The target is 4a-hydroxytetrahydrobiopterin dehydratase from an unclassified Rhodobacter.

Target sequence: MSDQSFSSTICEACTIGAPSATPDELERFLALHSDWKLQAADDYRFLTRAYRFKNYAQALVFTNQVSAIAEAENHHPEITLAYGKATVQWWSHKIKNIHLSDLVFAARTDDIYQTLTIPKV

Starting minibinder sequence: MELEELAGREFRMIDPDGNPALTVTFRNVLGVDDEEDRELLREAMDEFLEMFERFQRRVREAQ

Predicted starting complex, target first:
Amino acid sequence: MSDQSFSSTICEACTIGAPSATPDELERFLALHSDWKLQAADDYRFLTRAYRFKNYAQALVFTNQVSAIAEAENHHPEITLAYGKATVQWWSHKIKNIHLSDLVFAARTDDIYQTLTIPKV
Amino acid sequence: MELEELAGREFRMIDPDGNPALTVTFRNVLGVDDEEDRELLREAMDEFLEMFERFQRRVREAQ
């Protein structure tokens, strides 16, 4: 990891008029976190990833932990739950695009998933 | 809240400026028939609802 990891990066909260993540930042993130996809809707862009679990309860436990970091840092994911699956989207509503903070939190979402799927003992 | 009440529900936390802060959508909850899975899900849902209530309280207090 010659670059500092996104998950450990501290960044300013997105404000109205904040710059979008640069092409270099996006390219670097997607190379390091290849399960994420960059997608566009009519008037905004977002990062998305689907996570798989054994059952609905595990998907909701994951969702609770992602939601806790979002609440603590005042940052905004969208999460859709189904049996054995959680789909997470990160984007910044104030700029209708991806901010550096979205890359940071997407990487932290991956860390949460790895922690939940690896035995802790 | 009963697990069946979650089907198709969207929980949207809105910050004081009116922007979405967190959106969680539940799908296909009615297909969880195993009682052990249902009990684990109920426990996780209680945690989610407690967090949702804490957030809503903080937003009200910030207004």
């Amino acid at each position: 990891m010659s670059d500092q990891s996104f998950s450990s990066t501290i960044c300013e909260a997105c404000t109205i008029g904040a710059p979008s993540a640069t092409p270099d930042e996006l390219e670097r993130f997607l190379a390091l976190h290849s399960d994420w996809k960059l997608q566009a809707a009519d008037d905004y862009r977002f990062l998305t990833r689907a996570y798989r679990f054994k059952n609905y309860a595990q998907a909701l436990v994951f969702t609770n932990q992602v939601s806790a970091i979002a609440e603590a840092e005042n940052h905004h994911p969208e999460i859709t739950l189904a049996y054995g699956k959680a789909t997470v989207q990160w984007w910044s509503h104030k700029i209708k695009n991806i901010h550096l903070s979205d890359l940071v939190f997407a990487a932290r979402t991956d860390d949460i998933y790895q922690t939940l799927t690896i035995p802790k003992v | 809240m009963e697990l069946e009440e979650l089907a198709g529900r969207e929980f949207r936390m809105i910050d004081p400026d009116g922007n979405p802060a967190l959106t969680v959508t539940f799908r296909n909850v009615l297909g969880v028939d195993d009682e052990e899975d249902r009990e684990l899900l109920r426990e996780a849902m209680d945690e989610f609802l407690e967090m949702f209530e804490r957030f809503q309280r903080r937003v009200r207090e910030a207004q």

All structures and changes in binding described here are computed, not measured.

The first candidate, with L22M, R27E, D37E and F55H, is a better predicted binder and becomes the parent sequence. Binder Met22 adds contact with target His76, Glu37 hydrogen-bonds to the backbone of target Tyr56, and His55 gives target Glu71 a hydrogen bond that phenylalanine cannot. Binder Glu27 keeps the arginine's contacts. No edit can be credited alone.

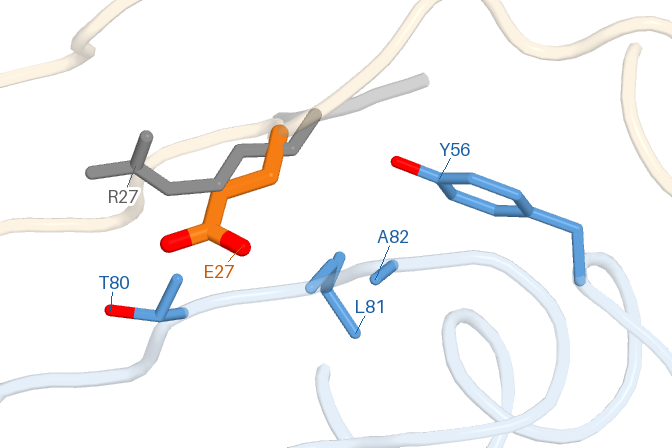
R27E near target Tyr56, Thr80, Leu81 and Ala82, with the old side chain gray, the new one orange and target residues blue. Here and below, any dashes link polar atoms that lie close in one sampled model; some don't hold up in repeat predictions, and the text doesn't count them.

With F26V and E37K, the candidate scores far below the parent sequence and cannot be placed reliably on the target. Valine may be too short to replace binder Phe26 against target Tyr56, Leu60 and Leu81, while lysine reverses the charge beside target Asn55.

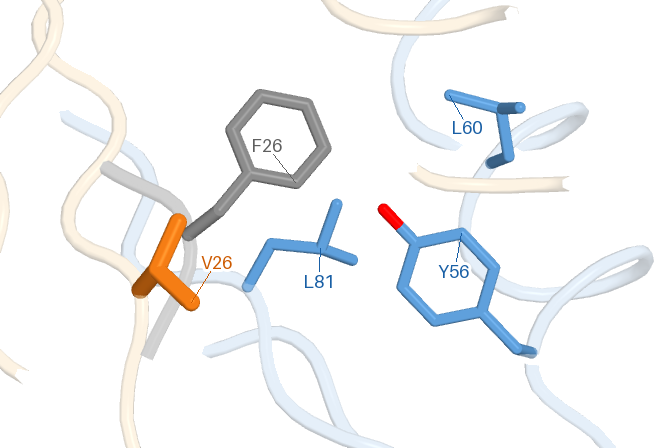
F26V beside target Tyr56, Leu60 and Leu81.

Combining P20K, V24A, E37Y and E47K is predicted to be strongly deleterious. The original residues touch target His93, Thr63, Asn55 and Asn64, respectively, but without a dependable model of the new complex the cause stays open.

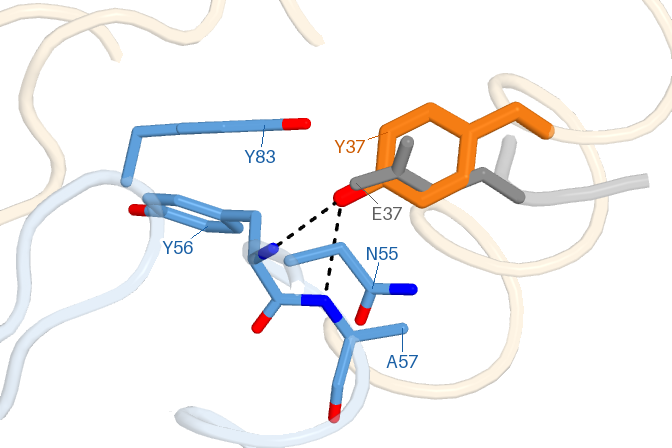
E37Y with target Asn55, Tyr56, Ala57 and Tyr83.

F26Y and L30R give a much poorer predicted binder, with no trustworthy placement. Both original side chains lie against target Tyr56, so adding a hydroxyl and a charge may disrupt a hydrophobic cluster.

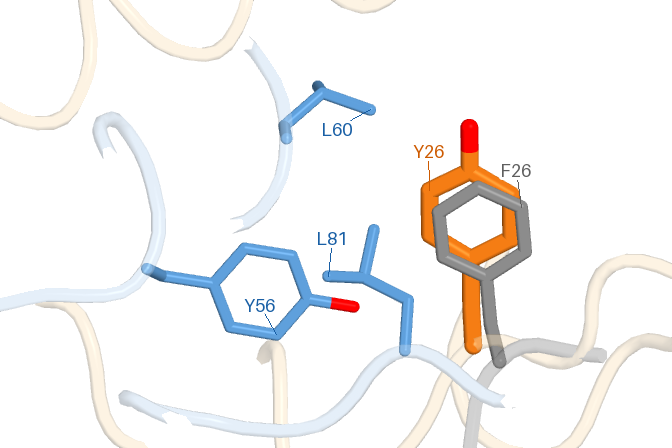
F26Y near target Tyr56, Leu60 and Leu81.

The predicted effect of N28Q with F48I is strongly negative, and the binding mode becomes uncertain. In the parent sequence, Asn28 only grazes target Ala82, and Phe48 target Leu60 and Asn64, so the contacts do not explain the loss.

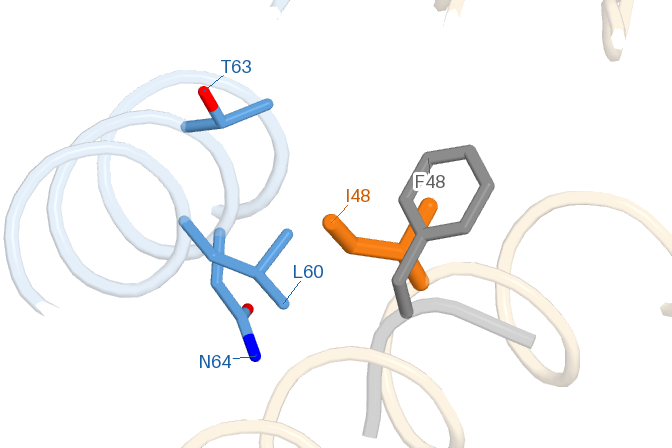
F48I with target Leu60, Thr63 and Asn64.

A candidate carrying P20Y and L41D is predicted to bind far worse and yields no reliable complex. Leu41, on the binder's helix, normally nestles against target Tyr56, Ala57 and Leu60. Burying a carboxylate there is probably costly, though losing the loop proline may also matter.

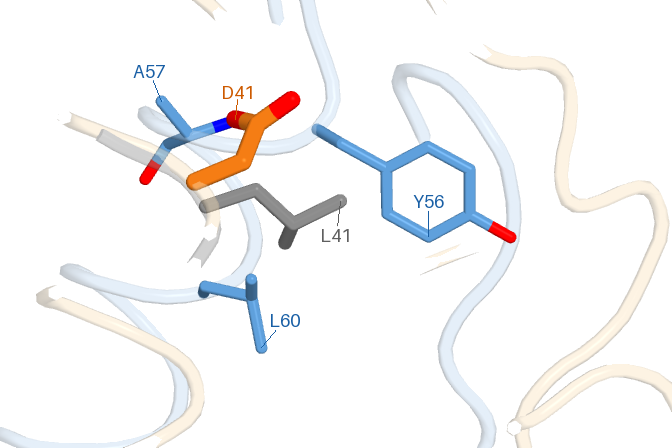
L41D facing target Tyr56, Ala57 and Leu60.

D15E with E47M scores below the parent sequence. Binder position 15 has no lasting target contact either way, while methionine at 47 loosens the contact with target Asn64, which may prefer a polar neighbor.

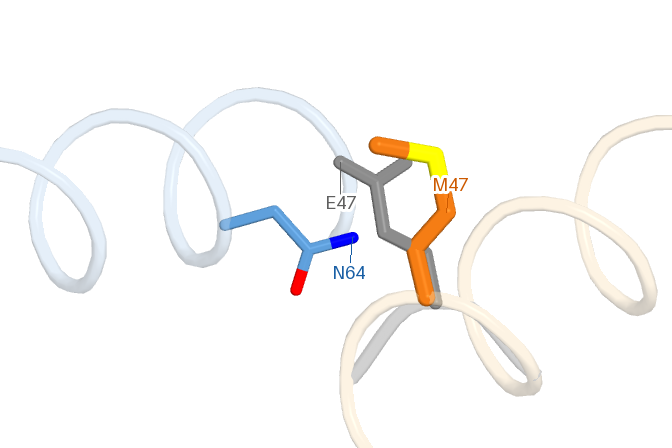
E47M beside target Asn64.

Pairing F26V with L40V is predicted to be highly deleterious. Binder Val40 gains contact with target Ala57, but Val26 loses target Leu60 and only brushes Tyr56 and Leu81. This suggests that the patch needs the bulk of the phenyl ring.

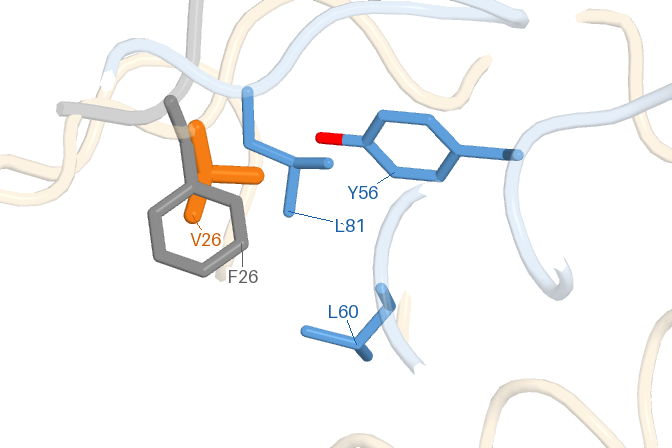
F26V with target Tyr56, Leu60 and Leu81.

E27K and L41N make a poorer predicted binder. Binder Lys27 preserves the backbone hydrogen bonds to target Tyr56 and Leu81. Binder Asn41 trades leucine's hydrophobic packing for a hydrogen bond to the backbone of target Ala57, apparently an unfavorable exchange.

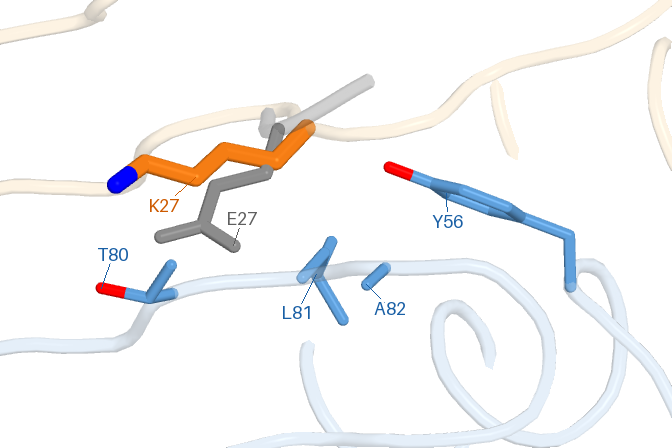
E27K near target Tyr56, Thr80, Leu81 and Ala82.

Together, E4D, L6F, E37D and F52K score far below the parent sequence. The shorter binder Asp37 hydrogen-bonds to target Asn55 instead of the Tyr56 backbone. The other edited positions make no steady target contact, so any effect from them may act through the binder's fold.

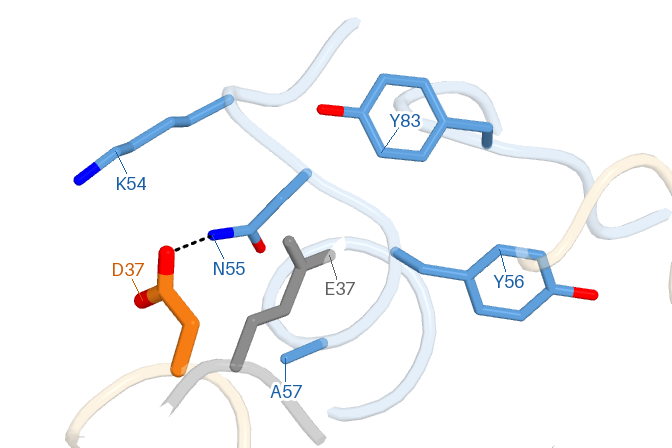
E37D among target Lys54, Asn55, Tyr56, Ala57 and Tyr83.

A21V with N28G is predicted to be beneficial, and this candidate becomes the parent sequence. Binder Val21 only skims target His76, and Gly28 has no stable contact. Elsewhere, binder Met22 gains target Ile79 and Phe48 settles against target Leu60, while Pro20 eases off target His93. The benefit may come from a small shift in how the binder sits.

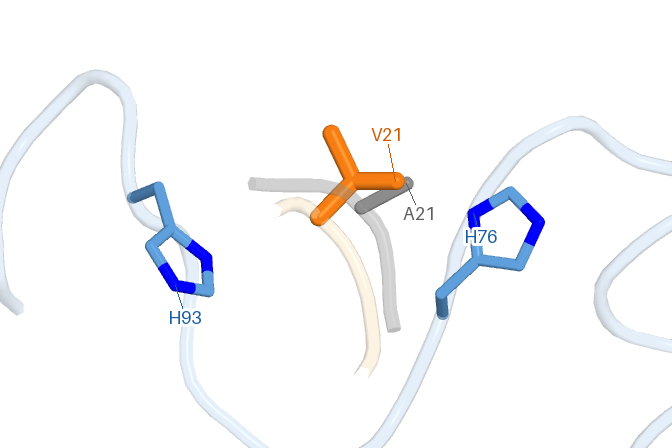
A21V near target His76 and His93.

The candidate with E2D, V21Q, L30P and G31E is predicted to bind much worse. Binder Gln21 gains a hydrogen bond to target Asn74 and Pro30 adds target Tyr83, but the recently gained packing against target Ile79 and Leu60 is lost. Adding proline and removing glycine may strain the binder's loop.

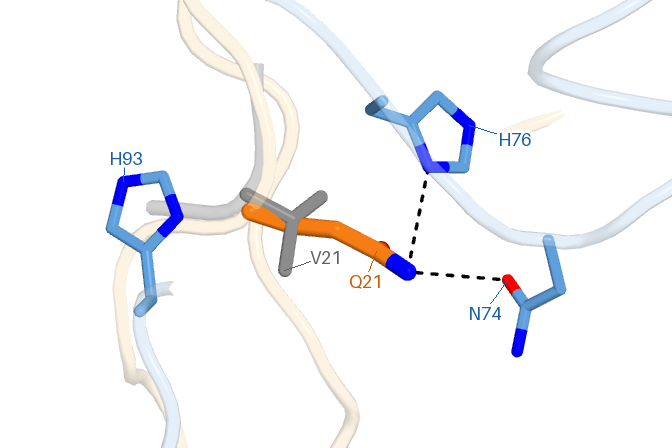
V21Q with target Asn74, His76 and His93.

For P20N and M22V, the predicted effect is strongly negative. Binder Asn20 engages target His76, but Val22 makes only faint contacts where methionine lay across target Ser67, His76, Pro77 and Ile79. A short, branched side chain probably cannot span that surface.

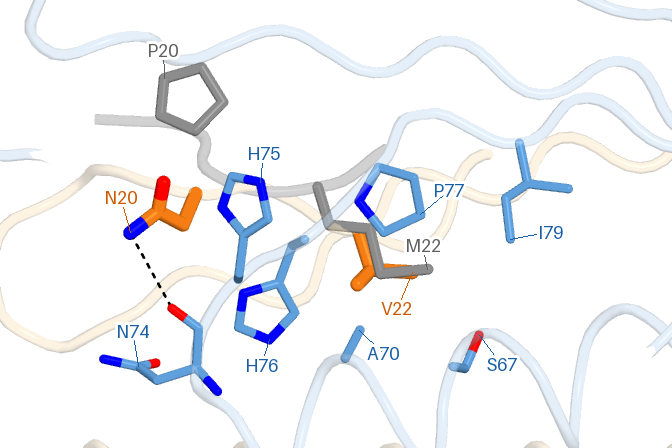
M22V and P20N near target Ser67, Ala70, His76, Pro77 and Ile79.

M13F with E47Q scores above the parent sequence and replaces it. Binder Phe13 rests against target Glu71, which methionine hardly reached, perhaps because the ring offers a broader surface. Binder Gln47 touches target Asn64 more lightly than glutamate did, Thr23 gains hydrogen bonds to target Glu78, and Met22 loses target Ile79. Either edit could be responsible.

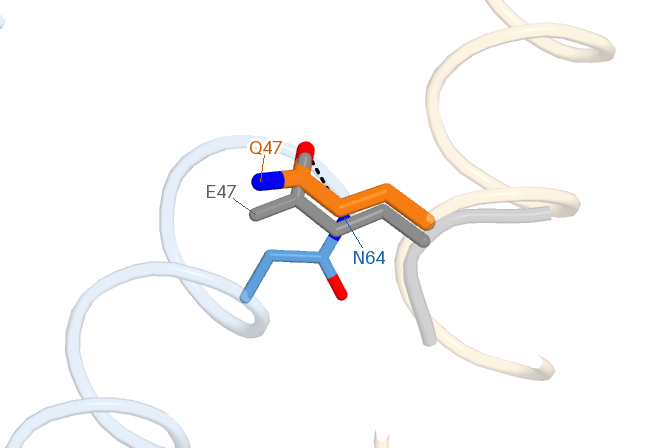
E47Q beside target Asn64.

F48R and H55N produce a far poorer predicted binder whose placement is unreliable. Arginine puts a charge where binder Phe48 met target Leu60, and asparagine may be too short to keep the hydrogen bond from binder His55 to target Glu71.

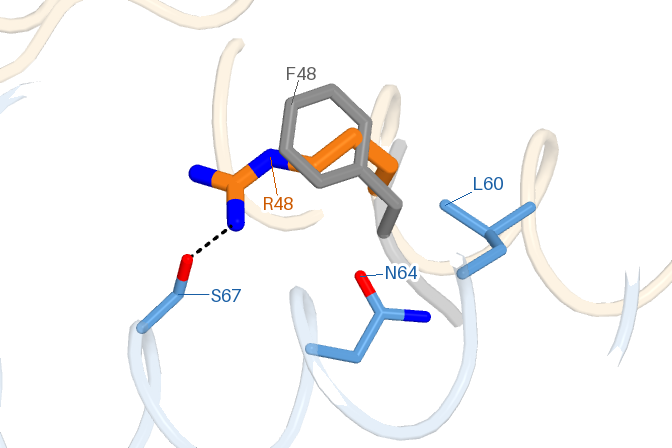
F48R with target Leu60, Asn64 and Ser67.

E27R plus L41R is predicted to be strongly deleterious. Binder Arg27 retains the existing contacts and adds target Ala82, whereas Arg41 keeps target Ala57 but loses Tyr56 and Leu60. The missing leucine is the likelier cause.

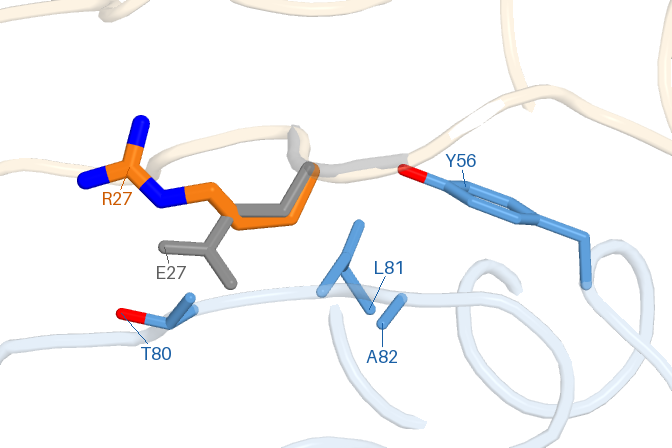
E27R near target Tyr56, Thr80, Leu81 and Ala82.

With F13L, V21L, E37S and A44I, the candidate scores far below the parent sequence and has no dependable bound structure. Binder Ala44 sits against target Leu60, with its backbone hydrogen-bonded to target Asn64, so isoleucine may crowd the helices. The other edits also alter contact residues.

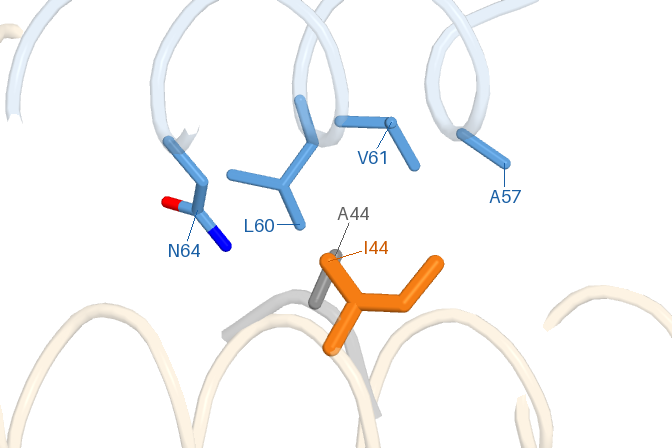
A44I facing target Ala57, Leu60, Val61 and Asn64.

The predicted effect of F26Y, E37Y, L41R and H55Y is large and negative. Binder Tyr26 and Tyr37 keep their positions' contacts, but Arg41 again loses target Tyr56 and Leu60, and Tyr55 drops the hydrogen bond to target Glu71. The contacts of binder Phe13 with target Glu71 and of Thr23 with target Glu78 also go, so the damage seems widely spread.

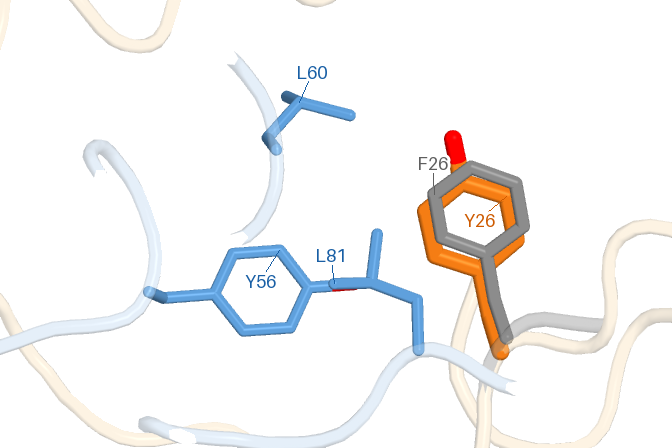
F26Y among target Tyr56, Leu60 and Leu81.

A candidate with F13W, E27K, Q47M and F48L is predicted to bind much worse. Binder Trp13 hydrogen-bonds to target Glu71, but Leu48 only brushes target Leu60, Thr23 loses its bonds to target Glu78, and Met51 slips off target Glu71. The new bond apparently cannot offset these losses.

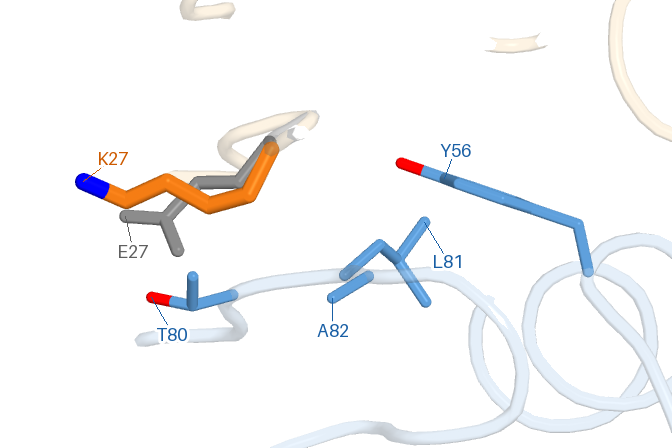
E27K beside target Tyr56, Thr80, Leu81 and Ala82.

The best design carries M13F, A21V, L22M, R27E, N28G, D37E, E47Q and F55H. It is a far better predicted binder than the start, with a confidently modelled interface.

Final sequence: MELEELAGREFRFIDPDGNPVMTVTFEGVLGVDDEEERELLREAMDQFLEMFERHQRRVREAQ

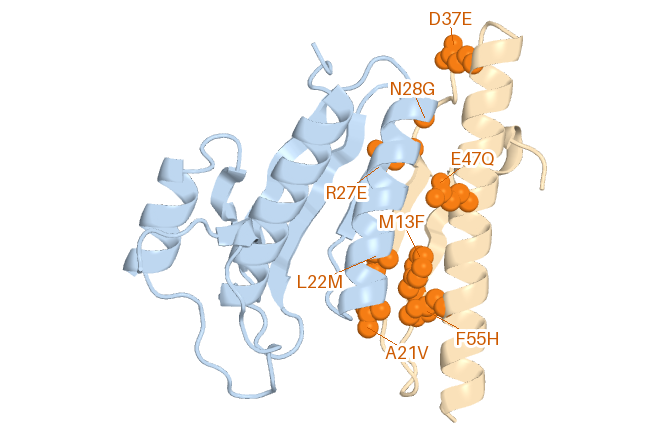
The final complex, with the target pale blue, the binder pale orange and side chains that differ from the start as orange spheres.

The predictions favor a binder strand that pairs with target Ile79 and Leu81 through the backbones of Thr23, Thr25 and Glu27. Beside it, the target's Tyr56 and Leu60 patch is best covered by nonpolar binder residues: Phe26, Leu30, Leu41, Phe48 and a small Ala44. Also favored are a long Met22 across target Ser67, His76 and Pro77, Glu37 beside target Asn55, and a polar residue at 47 near target Asn64. Around target Glu71, binder Phe13 and Met51 supply packing, His55 a hydrogen bond and Arg58 a salt bridge.

The predictions disfavor polar or charged residues at binder position 41, valine or tyrosine at 26, valine at 22, and replacing the ring at 48. Because every candidate combines edits, these preferences are inferences, best supported at positions 26, 41 and 48, where different replacements repeatedly accompany poorer predicted binding.